# Design review: a minibinder against archaeal riboflavin synthase

The binder covers a surface of archaeal riboflavin synthase formed by helices, adjoining loops and a short stretch of strand. This surface combines a run of threonines, an exposed phenylalanine and charged side chains, mostly basic. All structures and binding effects described here are computed, and none has been measured.

Target sequence: MKINIGIADTTFSRVDMGKMAINEIENTTTKVSIIRYTVPGMKDLPVACKILFEKYNCEICIALGMPGPEEKDKICAHEASQGIIMCQLMIEKHIIECFVHEDEGNTPKELITICENRARKHAQNVLKILFEKDWLIKNAGMGLRQGHPDAGPIRK

Starting binder: QSLWEFIFFDGGSEEEAKAFVREYLAQPGISEEQRAAAEEALEAVEAYFANKGSKDDDARRKAFRRLSDVERKLDELFQ

Structure prediction before any mutation:
Amino acid sequence: MKINIGIADTTFSRVDMGKMAINEIENTTTKVSIIRYTVPGMKDLPVACKILFEKYNCEICIALGMPGPEEKDKICAHEASQGIIMCQLMIEKHIIECFVHEDEGNTPKELITICENRARKHAQNVLKILFEKDWLIKNAGMGLRQGHPDAGPIRK
Amino acid sequence: QSLWEFIFFDGGSEEEAKAFVREYLAQPGISEEQRAAAEEALEAVEAYFANKGSKDDDARRKAFRRLSDVERKLDELFQ
């Protein structure tokens, strides 16, 4: 059985995180197919994922975006996240949300590095959900982060 | 059923996965290419299970890719 992974991303993003995620997946396995669906903006991501699930039979999606730095952009990102949550509940399949806000980096080089690390780590989690659920169970409570330093477990 | 499905969807153990691969080696008249792929699959299974719980992300990814590649080759060669 061939498993389809959906890549939903935007032209609004200033970094091609979709390519970064695809590269990580392709460097890890040849047993999946990738279907990419690019939309103009953040609030288009929920419907893009729904199409990937329903029309293209994707088993999981990753939704990648770069919200702008202004308050209206953060509100827009929050609305997109709510739509993504709703889509997951309607379909009963995971969407891995991979957002990097434009103001997270202080230079273009720093922002690109943040995007690369976050896109790679979220792509790795797509594959863990598909193929390594036992690994996820084993690491419950360990404070793992995706594209940030791990916080580690809280211990006495 | 493929080796891939056996390991990742049916929860097959390392020993069971190796037994599955040995069924390919036991077939009469297999080619040198088929034999080489099955022998590589035994090693790839060992490497995957040896690294499955490792905190070394690169080592786990490499072992996973090795298993992915050889399973694809088995699928192609033993069709």

Binder helix 1 sets W4 and F8 against target F131, and F9 against target I3. Helix 4 places F64 on target T28, T29 and F131, while its R61 pairs with target E24 and its E71 and D75 with target K31. Each mutant is built on and compared with the baseline, the best design up to that point.

## G53D+D57E

The model output for G53D+D57E is improved binding. Binder G53 only grazes target K138, whereas aspartate forms a salt bridge with it. In helix 4, the longer E57 keeps the bridge to target K121 and also reaches R120. Both acids plausibly suit this basic patch, though their contributions cannot be separated. The pair enters the baseline.

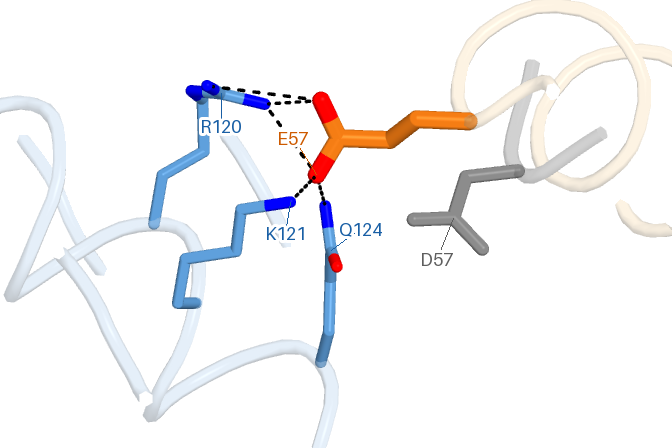
D57E beside target R120, K121 and Q124, with the old side chain gray, the new one orange and target residues blue. Each close-up shows one of several predicted models, with close polar atoms joined by dashes; some don't hold up in repeat predictions, and the text doesn't count them.

## F8I+E71V

F8I+E71V appears to impair predicted binding severely. The binder gives up an aromatic ring against target F131 and an acid paired with target K31. Either loss could matter, but no reliable complex emerges to show the new contacts. The baseline stands.

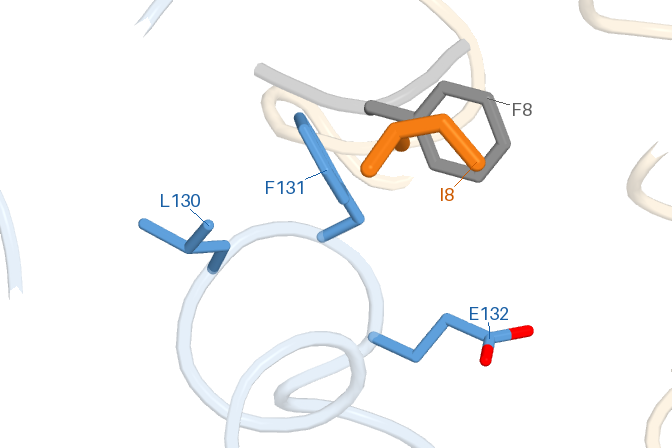
F8I overlaid on the baseline pose, near target L130, F131 and E132.

## F8I+R61I

Introducing F8I+R61I is expected to lower binding sharply. Besides the lost ring at binder position 8, isoleucine at 61 cannot reproduce the salt bridge to target E24. The binder's placement is uncertain, and the mutant is dropped. F8I is suspect, but is not tested alone.

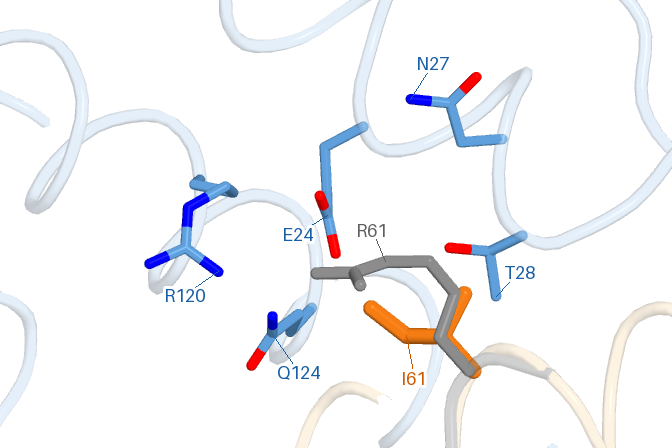
R61I overlaid on the baseline pose, near target E24, N27, T28, R120 and Q124.

## W4F+A41G

Following W4F+A41G, the target is predicted to be bound far worse than by the baseline. Binder W4 rests on target K31 and F131, which a smaller ring may cover poorly. A41 makes no lasting target contact, but glycine could loosen binder helix 3. Without a dependable structure, both explanations remain inferences. Neither replacement is kept.

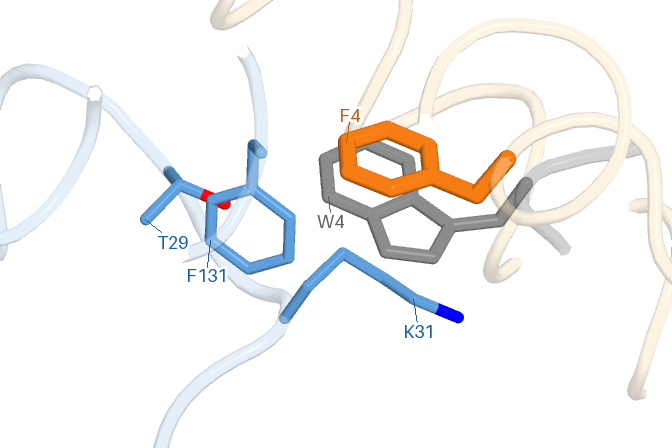
W4F beside target T29, K31 and F131.

## W4Y+S68H

The computed affinity for W4Y+S68H shows a steep decline from the baseline. Binder S68 hydrogen-bonds to target T29 and T30, where histidine may be too bulky, and tyrosine shrinks the ring facing target F131. The model settles on no clear arrangement, and the baseline is unchanged.

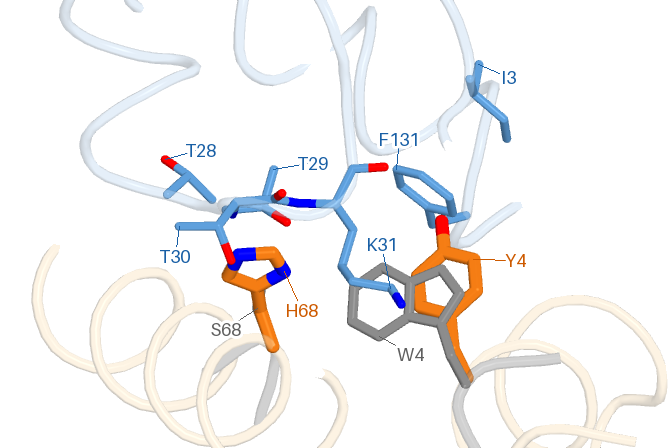
S68H and W4Y overlaid on the baseline pose, near target I3, T28 to K31 and F131.

## R60L+D75S

R60L+D75S renders the binder much less potent in the prediction. Leucine removes a positive charge near target K128, which might seem helpful, while serine forfeits the D75 salt bridge to target K31. That loss may outweigh any relief, but the complex is too uncertain to tell. The pair is set aside.

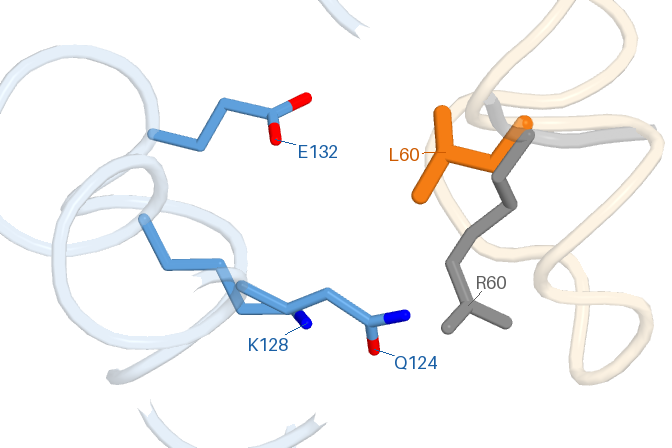
R60L overlaid on the baseline pose, near target Q124, K128 and E132.

## R65L+E71M

For R65L+E71M, the model reports greatly impaired binding. Binder R65 lies against target T28 and hydrogen-bonds to the backbone of target E26. A leucine side chain cannot donate that bond, nor can methionine form a salt bridge with target K31. Lost polar contacts are a plausible cause, although no trustworthy pose supports this. The baseline holds.

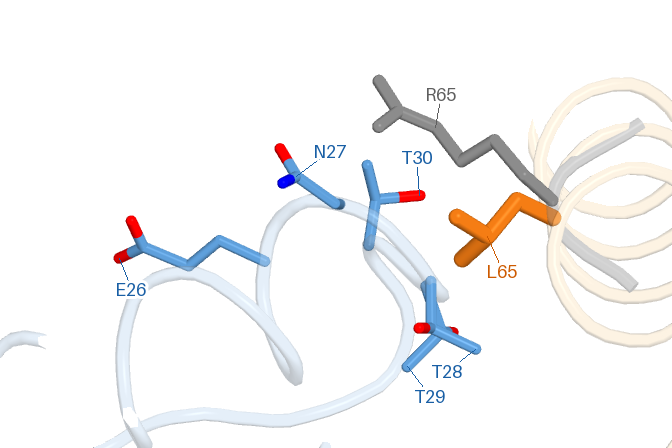
R65L overlaid on the baseline pose, along target E26 to T30.

## F8W+E57D

F8W+E57D appears to weaken modelled binding drastically. Tryptophan may crowd target F131, and the shorter acid at binder position 57 probably no longer reaches target R120. The new contacts are unresolved. Since the starting binder docks with D57, suspicion leans toward F8W, without proof. Neither is retained.

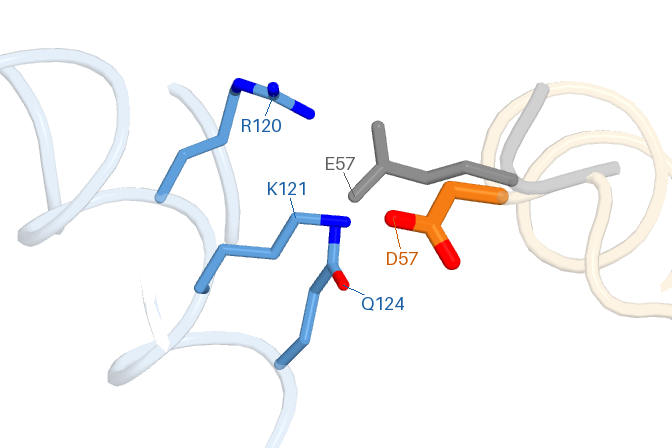
E57D overlaid on the baseline pose, near target R120, K121 and Q124.

## E71S+R72D

Introducing E71S+R72D is predicted to raise binding substantially. Binder position 71 trades its salt bridge with target K31 for a hydrogen bond. Next to it in helix 4, R72 only brushes target T30, whereas D72 hydrogen-bonds to that threonine and takes over the bridge to K31. The lysine thus keeps an acidic partner and loses a positive neighbor, which may explain the gain. Both replacements join the baseline.

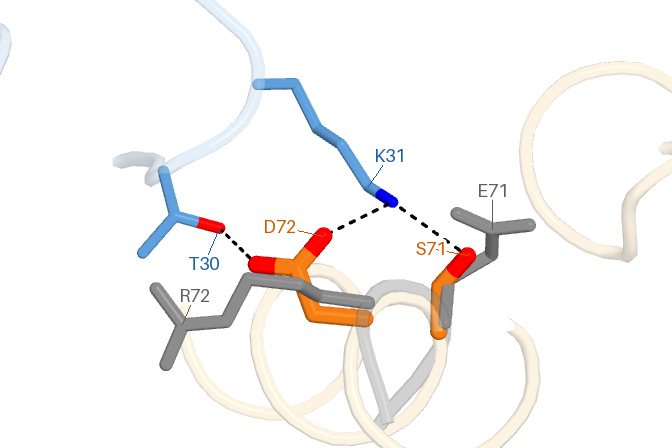
R72D and E71S beside target T30 and K31.

## R65K+D69V

Following R65K+D69V, the target is expected to be bound better than by the baseline. Binder K65 preserves arginine's hydrogen bonds to the backbone of target E26 and T28, and its fit along T28 to T30. Binder V69, like the aspartate before it, hardly meets target T30. Elsewhere, binder E57 re-forms its intermittent bridge to target R120, and S68 shifts a hydrogen bond from target T29 to T30. The contacts at the replaced positions do not explain the gain. Both replacements are carried forward.

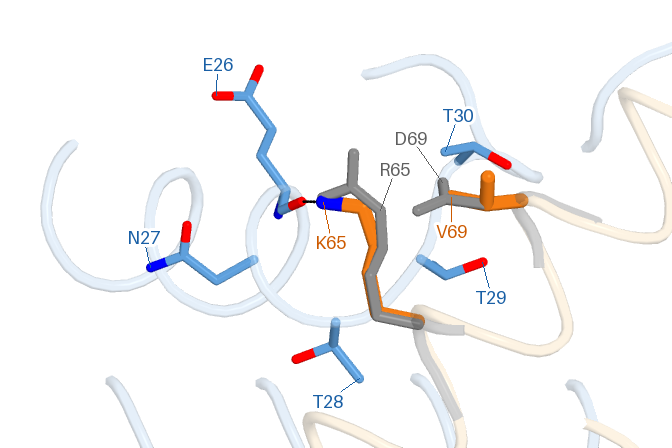
R65K and D69V along target E26 to T30.

## W4F+R61Y

Predicted affinity for W4F+R61Y falls far below the baseline. The binder again has a smaller ring for target K31 and F131, and tyrosine at 61 lacks the charge to pair with target E24. No credible docking distinguishes these possible causes, and the mutant is discarded.

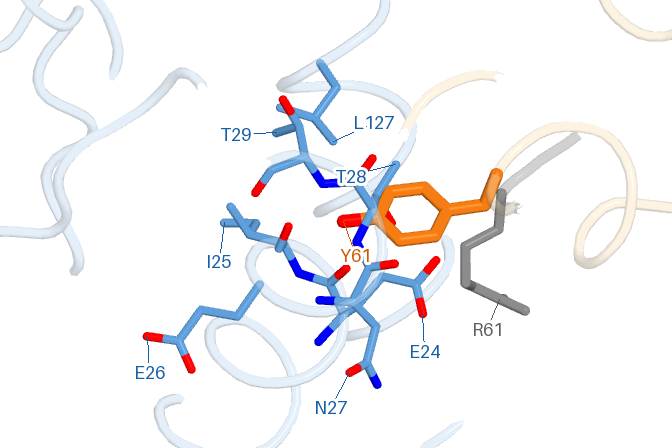
R61Y overlaid on the baseline pose, near target E24 to T29 and L127.

## W4Y+D75Q

W4Y+D75Q leaves the binder far less potent, as modelled. In this baseline, binder D75 has only marginal contact with target K31, so losing tryptophan's broad face against target K31 and F131 seems the likelier cause. The mutant's own geometry is undetermined, and the baseline stays.

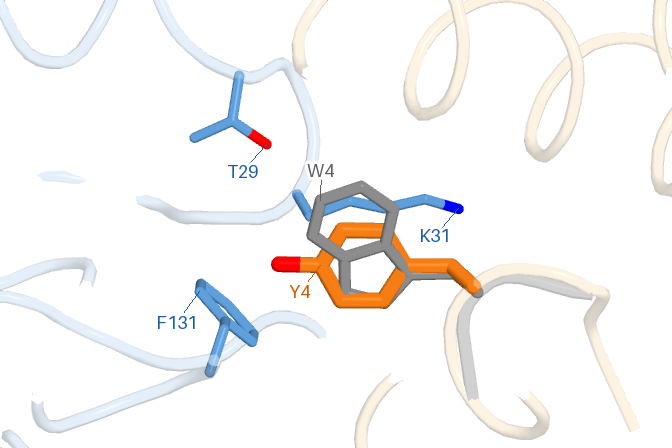
W4Y overlaid on the baseline pose, near target T29, K31 and F131.

## K52I+R61T

The model returns strongly impaired binding for K52I+R61T. In binder helix 3, K52 skims target E132 and W135, while I52 gains a backbone hydrogen bond to W135. Binder T61 still touches target T28 but loses arginine's contact with N27 and bridge to E24. The bridge from binder E57 to target R120 also disappears. These losses probably outweigh the new bond, and the pair is not kept.

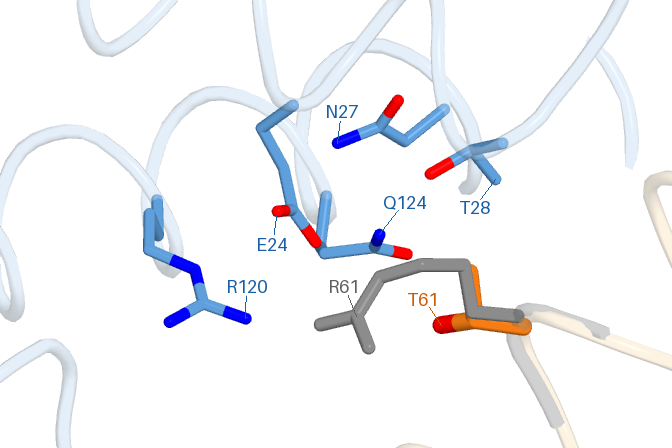
R61T beside target E24, N27, T28, R120 and Q124.

## F9Y+Y48M

F9Y+Y48M appears to reduce computed binding. Binder Y9 stays against target F131 but loses I3, perhaps because its hydroxyl suits that nonpolar spot poorly. In helix 3, Y48 leans on and hydrogen-bonds to target E132, whereas methionine makes no persistent contact. Binder R60 gains a bridge to E132, but F64 slips off target T28 and T29. The baseline remains.

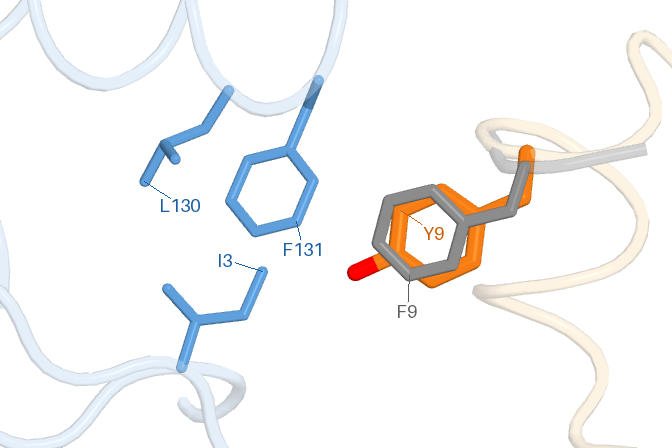
F9Y beside target I3, L130 and F131.

## Y48H+R61N

Introducing Y48H+R61N is expected to lower binding. Binder H48 loses tyrosine's hold on target E132, and N61 makes only glancing contact with target E24, T28 and Q124. The salt bridges to target E24 and R120 both vanish, a likely cost. K52I+R61T loses them too and fares worse, so they alone cannot set the size of the decline. Neither replacement is adopted.

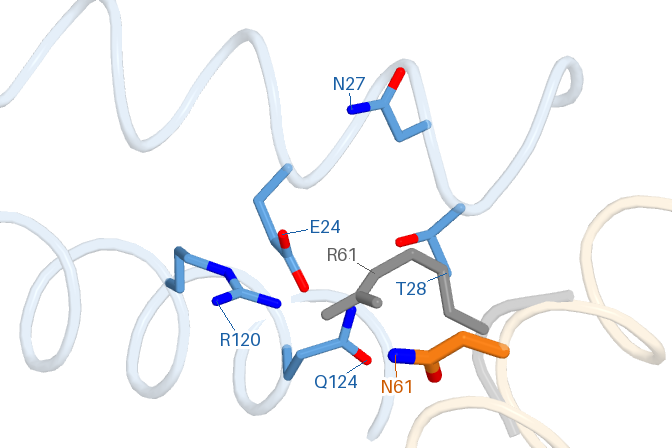
R61N beside target E24, N27, T28, R120 and Q124.

## F8P+F64Y

Following F8P+F64Y, the target is predicted to be bound much more weakly than by the baseline. Binder F8 and F64 both contact target F131 and E132, but the mutant docks differently. Y64 hydrogen-bonds to target E24 and R120, while P8 scarcely reaches target E116 and R120. Proline may distort helix 1, and the added hydroxyl may fit the original site badly. The baseline is kept.

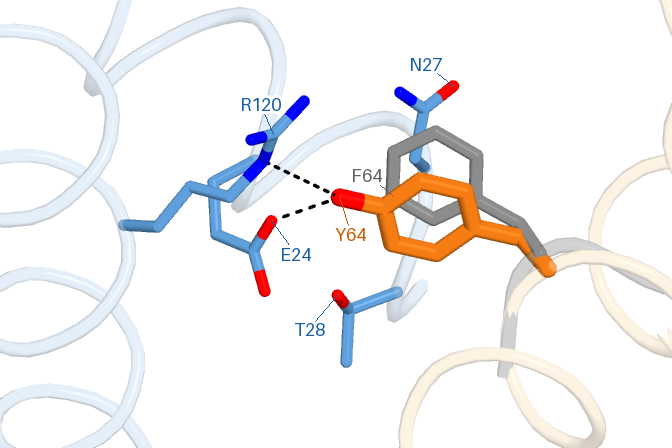
F64Y with the baseline binder overlaid on the new pose, near target E24, N27, T28 and R120.

## G53D+D57E+R65K+D69V+E71S+R72D

The best design overall combines these replacements. It is predicted to bind far better than the start, with a confidently modelled interface.

Final binder: QSLWEFIFFDGGSEEEAKAFVREYLAQPGISEEQRAAAEEALEAVEAYFANKDSKDEDARRKAFKRLSVVSDKLDELFQ

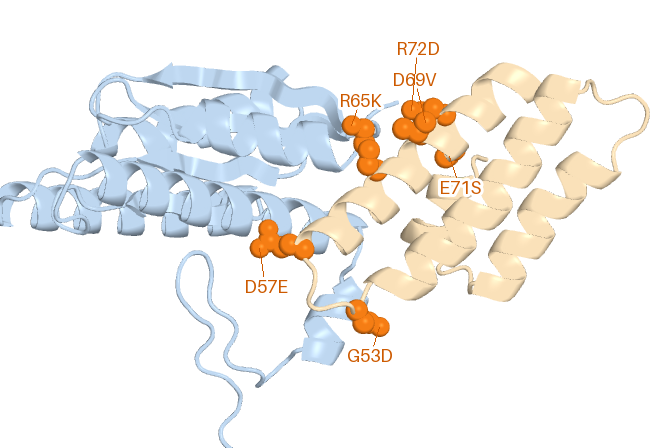
The final complex, with the target pale blue, the binder pale orange and side chains that differ from the start as orange spheres.

The predictions favor an aromatic cluster of binder W4, F8, F9 and F64 around target F131, with Y48 bonding to target E132. Around it they favor complementary charges: D53 for target K138, E57 for target R120 and K121, R61 for target E24, and D72, alongside a small polar S71, for target K31. Along the target's threonines, the preferred designs keep a long hydrogen-bond donor at binder position 65 and a compact serine at 68.

The predictions argue against resizing the rings at binder positions 4 and 8, adding hydroxyls at 9 or 64, replacing Y48, or removing the charge at 61. Because every mutant carries paired replacements, these preferences are inferences, best supported for W4, F8 and R61, where different replacements repeatedly accompany weaker predicted binding.